Side-chain swaps in a minibinder against SarZ

The target is SarZ, an HTH-type transcriptional regulator from Bacilli: MDLNQYWTDIYYYLHYTHGEEKVTHQMIRIMQHIDKKERVGVRDIAHLLQISQNTASEHMKRLIQKGYVEKGRDPKDERKVVLSLTPNGKNILFHHTSLDEKKLEAVYTHLSKEEQAMIEAAFRRLSEEAKRCFSS

The starting design is a minibinder of 68 residues: SMEDKLIRLFKESGAKSPFGFLDWLYKNKPKVAQQDGDMTYPEFFKIWFKYMKIKKKEEEKNGGKKNN

Folding the sequences together gives this model.
Amino acid sequence: MDLNQYWTDIYYYLHYTHGEEKVTHQMIRIMQHIDKKERVGVRDIAHLLQISQNTASEHMKRLIQKGYVEKGRDPKDERKVVLSLTPNGKNILFHHTSLDEKKLEAVYTHLSKEEQAMIEAAFRRLSEEAKRCFSS
Amino acid sequence: SMEDKLIRLFKESGAKSPFGFLDWLYKNKPKVAQQDGDMTYPEFFKIWFKYMKIKKKEEEKNGGKKNN
């Protein structure tokens, strides 16, 4: 299926310019999990990465030190620590996982309005169906 | 080199995209995934495109062998 190749090309050429802050694929995997799931703790990160809880705790401490992640308490169990993204963490995750709107706009100047509408409709339809099939 | 290591892993995984490869890496080689923690998506994808060029050249040689 060629969609994965097209998706890879689109991200590679249209991603935001790599900034001074180094955000690795492992950091993104952890942060996406925290952002997408509820009540994520260190044990969940250890399972996600198939590593020890000590190693997962080290990753969490690093992300907290960088200001991307913060600790809180589970409202249903105050003894349980849960993780969430800070506003800066959400911004950094978006920046490193999204298309650069300026680059996208530049590409769109070479496309007709009909082509732009077709692309938008196709991605909207795919996004809606993906949510229907796999949202929990 | 890191690049050569990744290219060998790309081949081993049989993945058809860099995201598919990363999922395979975390499931099958979690210690390697941890050790590669310095790499950003753009850095990783750049190496993936080199692999795709190598794979394309190898497929052209194999197709030429059918003709040869």
């Amino acid at each position: 299926m060629d969609l994965n190749q097209y998706w890879t090309d689109i991200y590679y050429y249209l991603h935001y310019t790599h900034g001074e802050e180094k955000v690795t694929h492992q950091m993104i995997r952890i942060m996406q999990h925290i952002d997408k799931k509820e009540r994520v703790g260190v044990r969940d990160i250890a399972h996600l990465l198939q590593i020890s809880q000590n190693t997962a705790s080290e990753h969490m401490k690093r992300l907290i030190q960088k200001g991307y992640v913060e600790k809180g308490r589970d409202p249903k169990d105050e003894r349980k620590v849960v993780l969430s993204l800070t506003p800066n963490g959400k911004n950094i995750l978006f920046h490193h996982t999204s298309l650069d709107e300026k680059k996208l706009e530049a590409v769109y100047t070479h496309l007709s309005k009909e082509e732009q509408a077709m692309i938008e409709a196709a991605f909207r339809r795919l996004s809606e169906e993906a949510k229907r099939c796999f949202s929990s | 080199s890191m690049e050569d290591k990744l290219i060998r892993l790309f081949k081993e995984s049989g993945a058809k995209s860099p995201f598919g490869f990363l999922d395979w890496l975390y499931k099958n080689k979690p210690k390697v995934a941890q050790q590669d923690g310095d790499m950003t998506y753009p850095e990783f994808f750049k190496i993936w495109f080199k692999y795709m060029k190598i794979k394309k050249k190898e497929e052209e040689k194999n197709g030429g062998k059918k003709n040869n």

The site on SarZ is mostly helical. Its Trp7, Thr8, Tyr11 and Tyr12 meet nonpolar side chains from the binder's second and fourth helices. The target stretch from Lys22 to His25 hydrogen-bonds to the binder's backbone at residues 36 to 39, while target Gln26, Arg29 and Leu49 face the second helix.

All structures and outcomes here come from a computer model that scores the interface, so they are predictions and not measurements. Each round alters the parent, meaning the best design so far, and is compared with it.

Round 1 makes the swap K46F in the fourth helix, where Lys46 only grazes target Tyr12. Predicted affinity falls. The variant has no reliable modelled pose, so contacts cannot explain why an aromatic ring fares poorly beside this tyrosine.

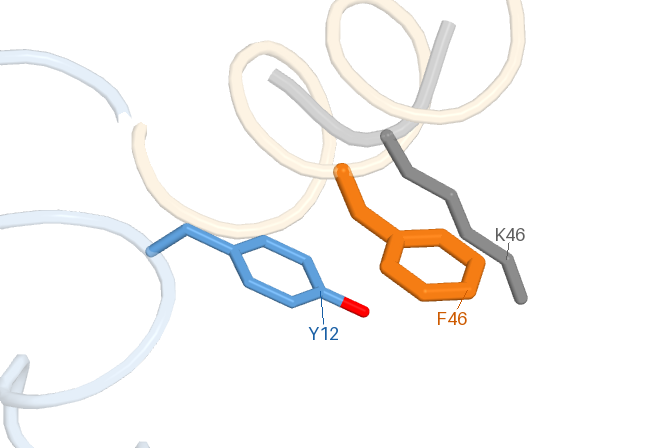
K46F is shown near target Tyr12, with the old side chain gray, the new one orange and the target residue blue. Here and below, any dashes link polar atoms that lie close in one sampled model; only those that persist from model to model count as bonds in the text.

Round 2 tries Y26Q in the second helix. Binder Tyr26 lies against target His25, Gln26, Arg29 and Leu49, and hydrogen-bonds to His25 and the backbone of Gln26. Predicted binding is weaker, and the variant's placement is uncertain. Glutamine can form hydrogen bonds, but probably cannot replace a broad ring spanning these neighbours.

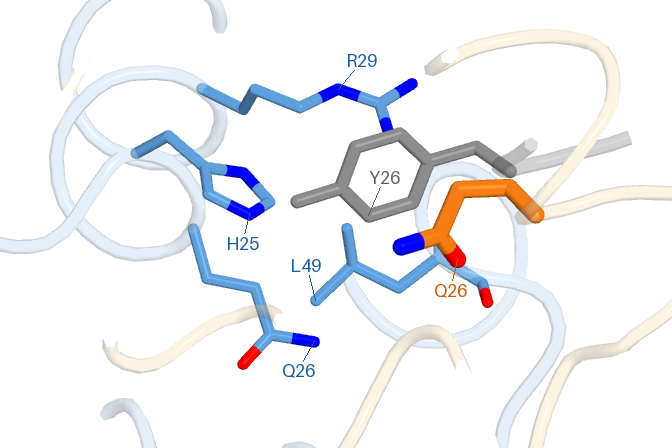
Y26Q is shown with target His25, Gln26, Arg29 and Leu49.

In round 3, P18I replaces a proline that rests on target Thr8 at the start of the second helix. The variant is inferior by the score and yields no dependable pose. Proline suits the first turn of a helix, and its compact ring may fit against Thr8 better than a branched chain does.

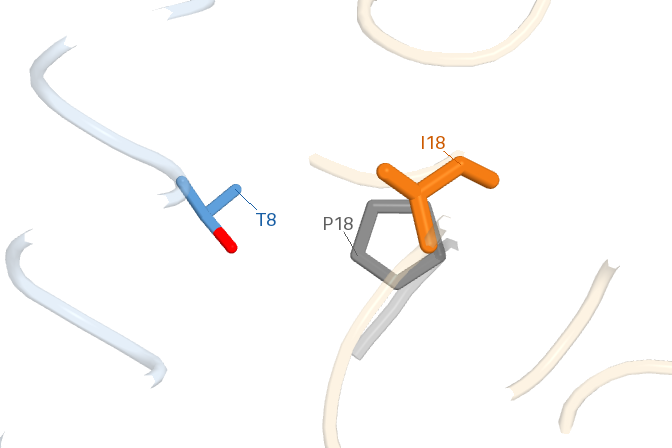
P18I is shown beside target Thr8.

Round 4 introduces E43I in the fourth helix, where Glu43 forms a salt bridge with target Lys22. The swap is predicted to be harmful. The new contacts are unresolved, but isoleucine cannot pair with a positive charge, which is a plausible cause.

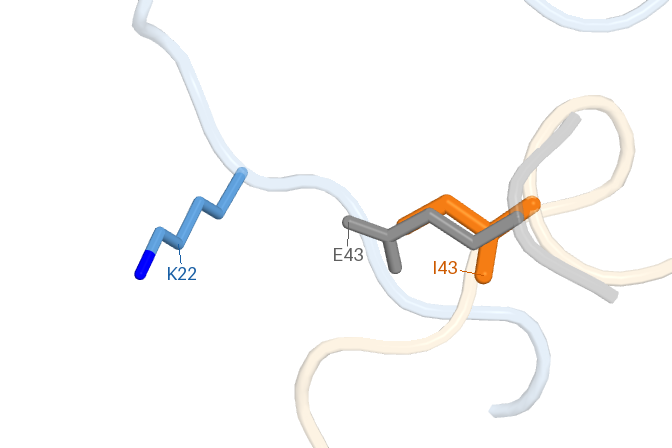
E43I is shown beside target Lys22.

Round 5 combines L22P/Y26H in the second helix. Binder Leu22 touches target His25, as does Tyr26, which also reaches Gln26, Arg29 and Leu49. This variant is predicted to bind more weakly and cannot be placed with confidence. Proline may disrupt the helix and histidine offers a smaller ring, although their effects cannot be separated.

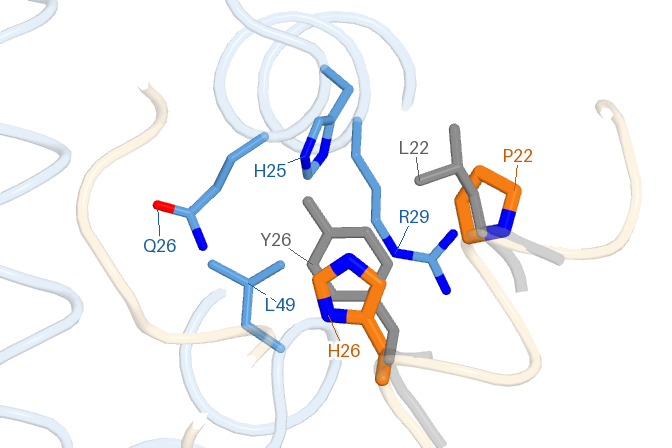
L22P/Y26H is laid onto the parent's pose, with target His25, Gln26, Arg29 and Leu49.

Round 6 moves to the third helix with Q34K. Binder Gln34 makes only glancing contact with target Gln26, Ile51, Thr55 and His59. Predicted affinity falls, and no trustworthy pose emerges. A neutral amide may suit this partly nonpolar patch better than a charge does, but such faint contacts settle little.

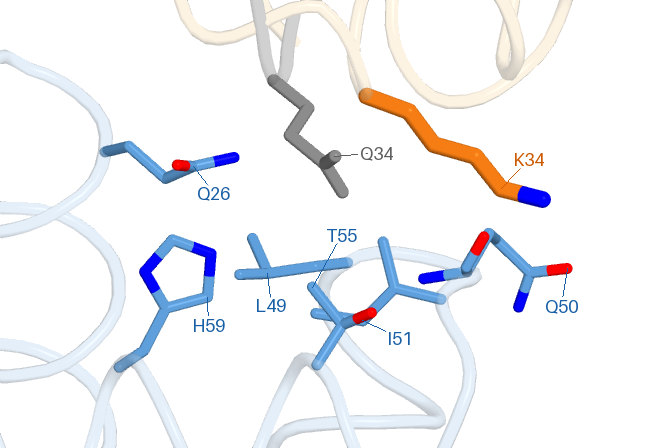
Q34K is shown among target Gln26, Leu49, Gln50, Ile51, Thr55 and His59.

Round 7 tests P18L/F45V. Binder Pro18 meets target Thr8, and Phe45 in the fourth helix covers Thr8, Tyr11 and Tyr12. The pair is inferior by the score, so the starting design remains the parent. The bound geometry is uncertain, but valine may be too short to reach the tyrosines, and losing the proline may also cost something.

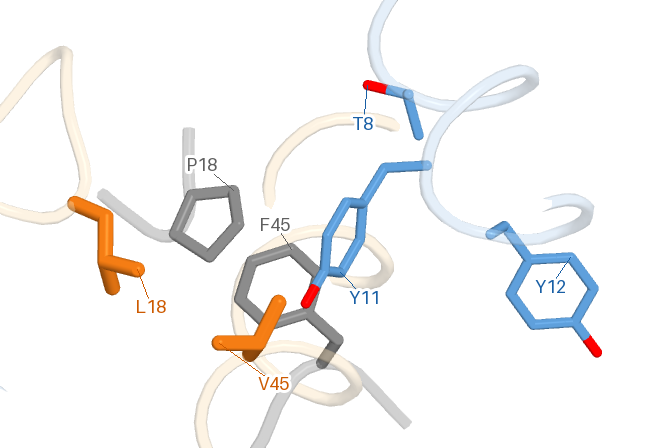
P18L/F45V is shown with target Thr8, Tyr11 and Tyr12.

Round 8 places G37A in the loop between the third and fourth helices, where the backbone of Gly37 hydrogen-bonds to target Thr24. Predicted affinity rises, and the variant becomes the parent. Ala37 keeps that bond and now also rests against target Gln26. The added methyl group probably fills a small space, and it may steady the loop too.

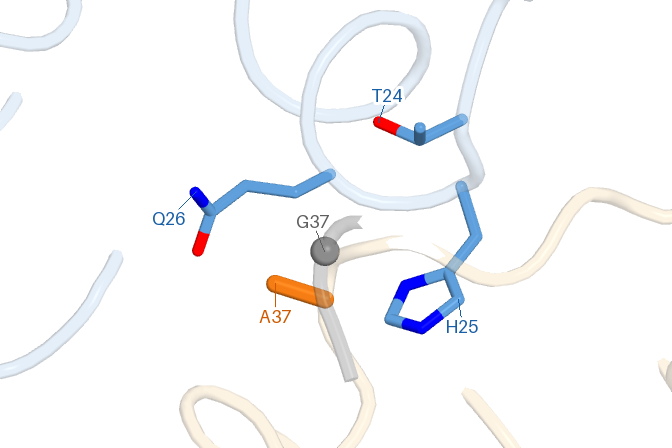
G37A is shown with target Thr24, His25 and Gln26.

Round 9 changes the same loop with D38S/T40S. In this parent, Asp38 just brushes target Thr24, while Thr40 lightly meets Val23, Thr24 and His25. Predicted binding is much weaker, with no reliable pose. These light contacts do not account for so large a loss; perhaps one or both swaps alter the shape of the loop.

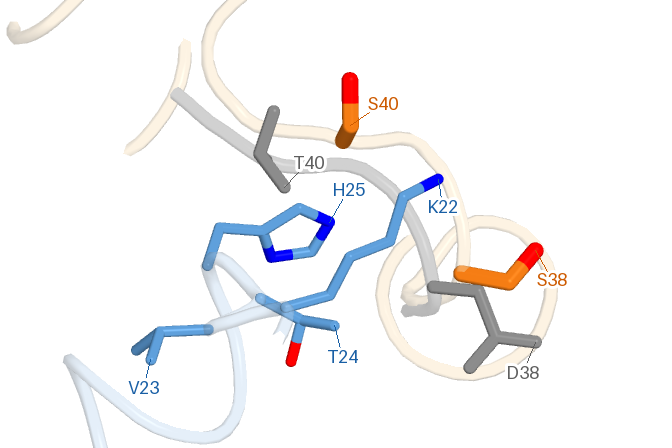
D38S/T40S is laid onto the parent's pose, with target Lys22, Val23, Thr24 and His25.

Round 10 makes F10M in the first helix, where Phe10 has no consistent contact with the target. The swap is predicted to be helpful and is carried forward with G37A. Met10 has no lasting contact either, so any benefit is presumably indirect, perhaps through the packing of the binder's own helices.

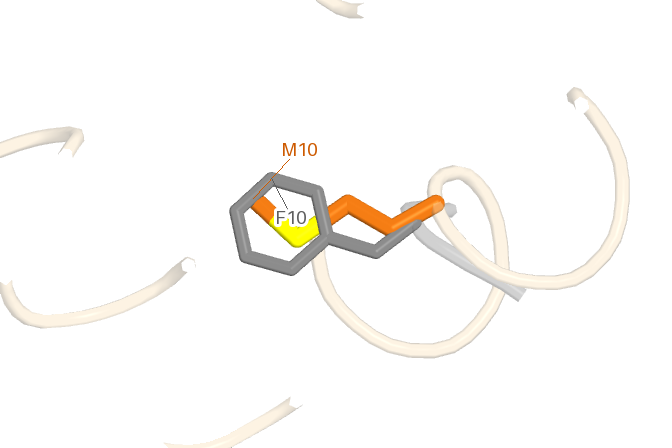
F10M is shown with no target residue close enough to be drawn.

Round 11 tries Y41H in the fourth helix, where Tyr41 nestles against target Tyr11, His25 and Ile28. Predicted affinity falls sharply, and the new contacts cannot be assigned. Histidine is smaller and more polar, and is probably a poor match for this surface of rings and aliphatic carbon.

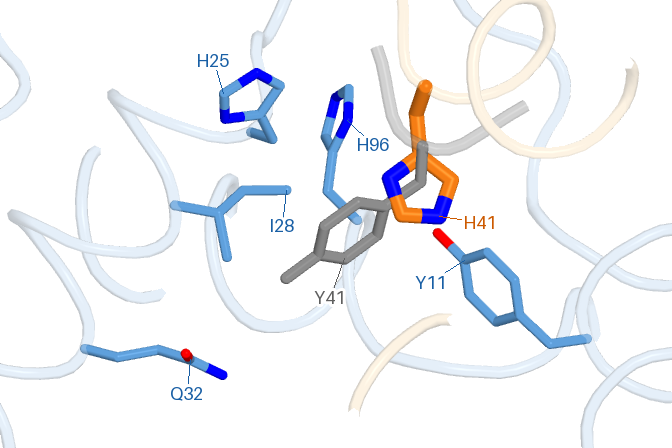
Y41H is laid onto the parent's pose, with target Tyr11, His25, Ile28, Gln32 and His96.

Round 12 returns to the loop with D38Y/M39E. The backbone of Asp38 here hydrogen-bonds to target Lys22, and Met39 pairs backbone to backbone with target His25. The variant is predicted to bind far more weakly and has no convincing pose. Side chains can influence where a backbone lies, so a new charge at position 39 might unsettle these bonds, but the round isolates neither swap.

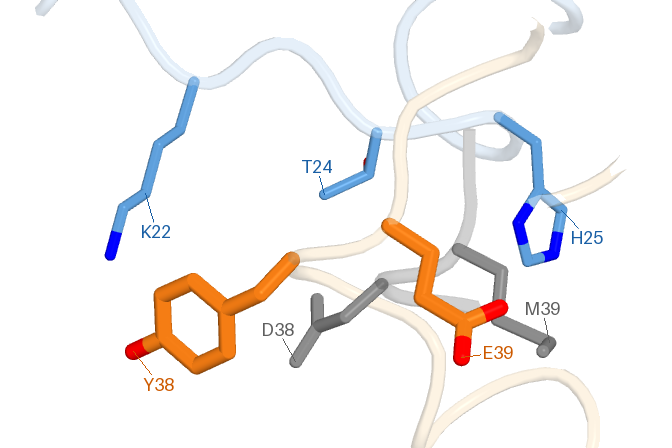
D38Y/M39E is shown with target Lys22, Thr24 and His25.

Round 13 makes D36I at the end of the third helix, where Asp36 hydrogen-bonds through its backbone to target His25. The variant is superior by the score and becomes the parent. Ile36 retains the bond. Elsewhere, binder Tyr26 trades its hydrogen bond to target His25 for one to Gln26, binder Phe19 leaves target Trp7, and binder Lys27 loses its backbone bond to target Gln50. These shifts do not explain the gain, which may come from removing the negative charge.

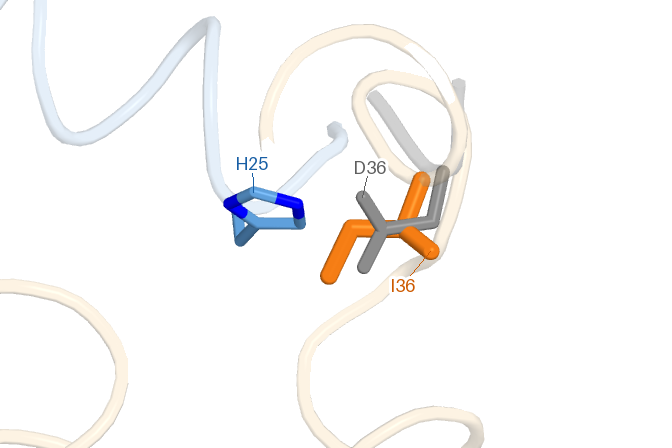
D36I is shown beside target His25.

Round 14 combines I36N/F44I. Binder Ile36 holds the backbone bond to target His25, whereas Phe44 in the fourth helix makes no persistent target contact. Predicted binding is stronger, and both swaps pass into the parent. Asn36 preserves the bond, and Ile44 now presses against His25. The Phe19 and Lys27 contacts return, and Tyr26 switches its hydrogen bond back to His25. The extra packing may help while position 36 stays uncharged, but neither swap can be credited alone.

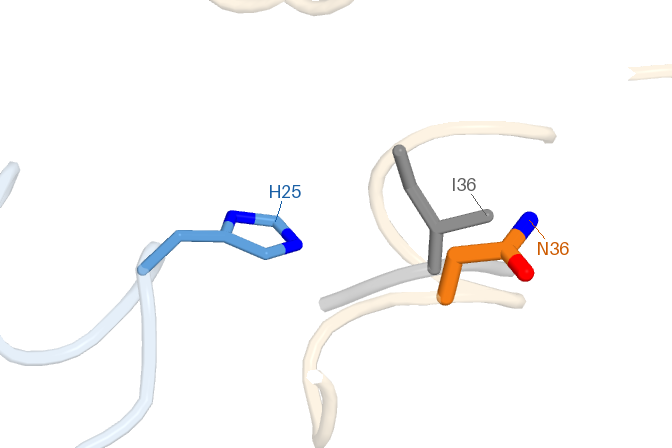
I36N is shown beside target His25.

Round 15 tests Y26E. Binder Tyr26 still lies across target His25, Gln26, Arg29 and Leu49, with a hydrogen bond to His25 and another from its backbone to Gln50. The swap is predicted to be very harmful. Glu26 forms a salt bridge with Arg29 but gives up the tyrosine's other contacts. As with glutamine, the likely problem is the loss of the large ring, which a charge pair does not offset.

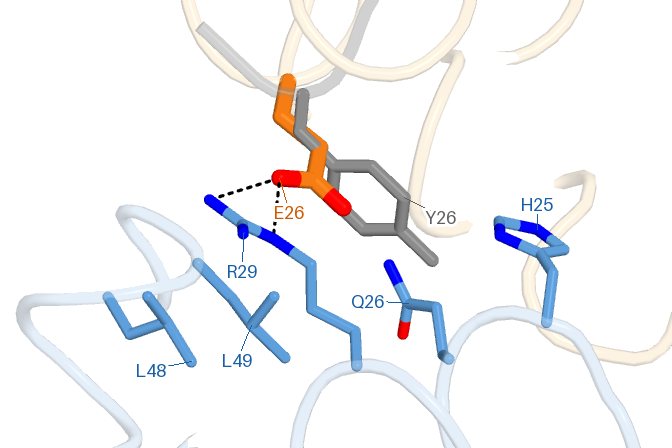
Y26E is shown with target His25, Gln26, Arg29, Leu48 and Leu49.

Round 16 introduces D38W, at the loop residue whose backbone bonds to target Lys22. Predicted affinity is about unchanged, and the parent is retained. Trp38 only skims Lys22 and Thr24, while binder Glu43 gains a salt bridge with Lys22 that may compensate for the lost bond. This tolerance hints that positions 40 and 39 mattered more in rounds 9 and 12, although those rounds had different parents and different residues at 38.

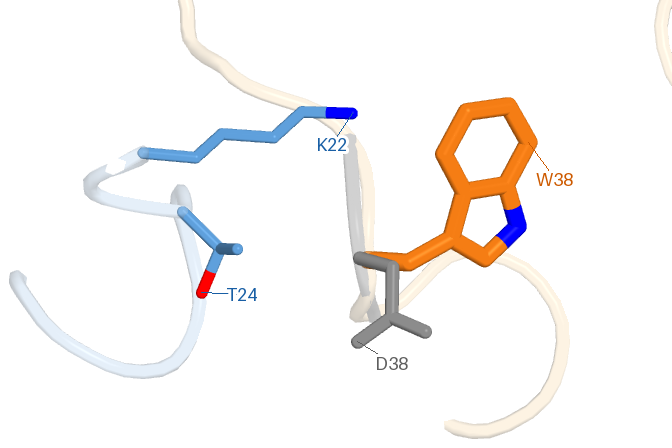
D38W is shown with target Lys22 and Thr24.

Round 17 makes Y41F, altering the ring that sits against target Tyr11, His25 and Ile28. The swap is predicted to be harmless but brings no clear gain, so Tyr41 stays. Phe41 touches the same residues. Set beside Y41H, this suggests that the position needs a large, mostly nonpolar ring and can do without the hydroxyl.

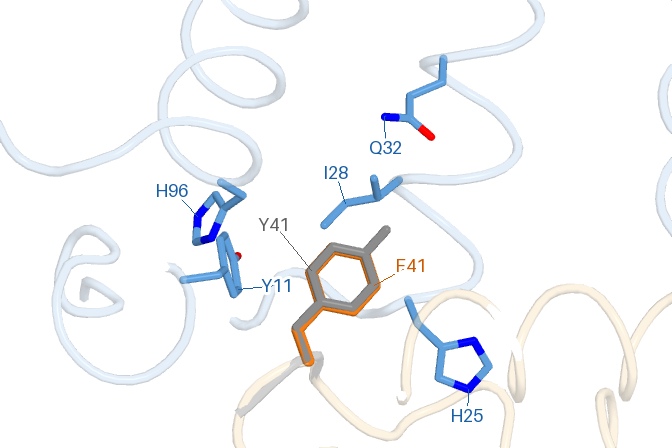
Y41F is shown with target Tyr11, His25, Ile28, Gln32 and His96.

The best design of the series is that of round 14, which differs from the start by F10M/D36N/G37A/F44I. It is predicted to bind far more tightly than the starting design, and its interface is modelled with confidence.

Its sequence is: SMEDKLIRLMKESGAKSPFGFLDWLYKNKPKVAQQNADMTYPEIFKIWFKYMKIKKKEEEKNGGKKNN

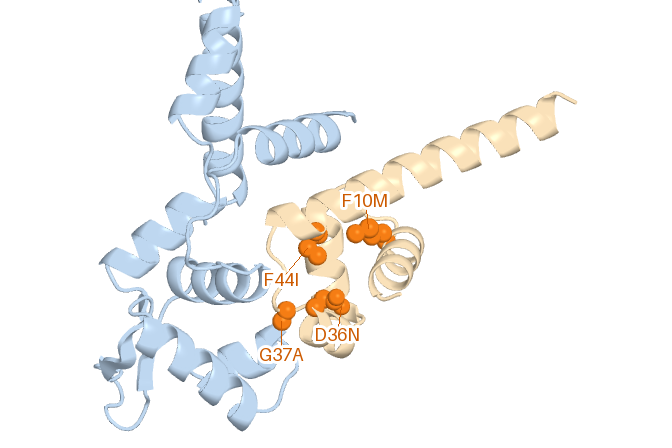
The whole final complex is shown with the target pale blue, the binder pale orange and the side chains of F10M/D36N/G37A/F44I as orange spheres.

Against this target, the predictions favor a binder that surrounds His25 of SarZ. Tyrosine at binder position 26 spans target His25, Gln26, Arg29 and Leu49, tyrosine or phenylalanine at 41 covers Tyr11, His25 and Ile28, and binder Leu22 and Ile44 add nonpolar packing. Binder residues 36 to 39 supply backbone hydrogen bonds, with an uncharged residue preferred at 36, alanine preferred to glycine at 37, and room for tryptophan at 38. Along the target helix bearing Thr8, Tyr11 and Tyr12, the favored design keeps Pro18, Phe19, Phe45 and Phe49. Away from the interface, methionine is preferred to phenylalanine at binder position 10.

The predictions disfavor smaller polar side chains at binder positions 26 and 41, even one that gains a salt bridge. They also disfavor isoleucine in place of Pro18 or Glu43, lysine at 34, phenylalanine at 46, and the paired loop swaps that remove Met39 or Thr40.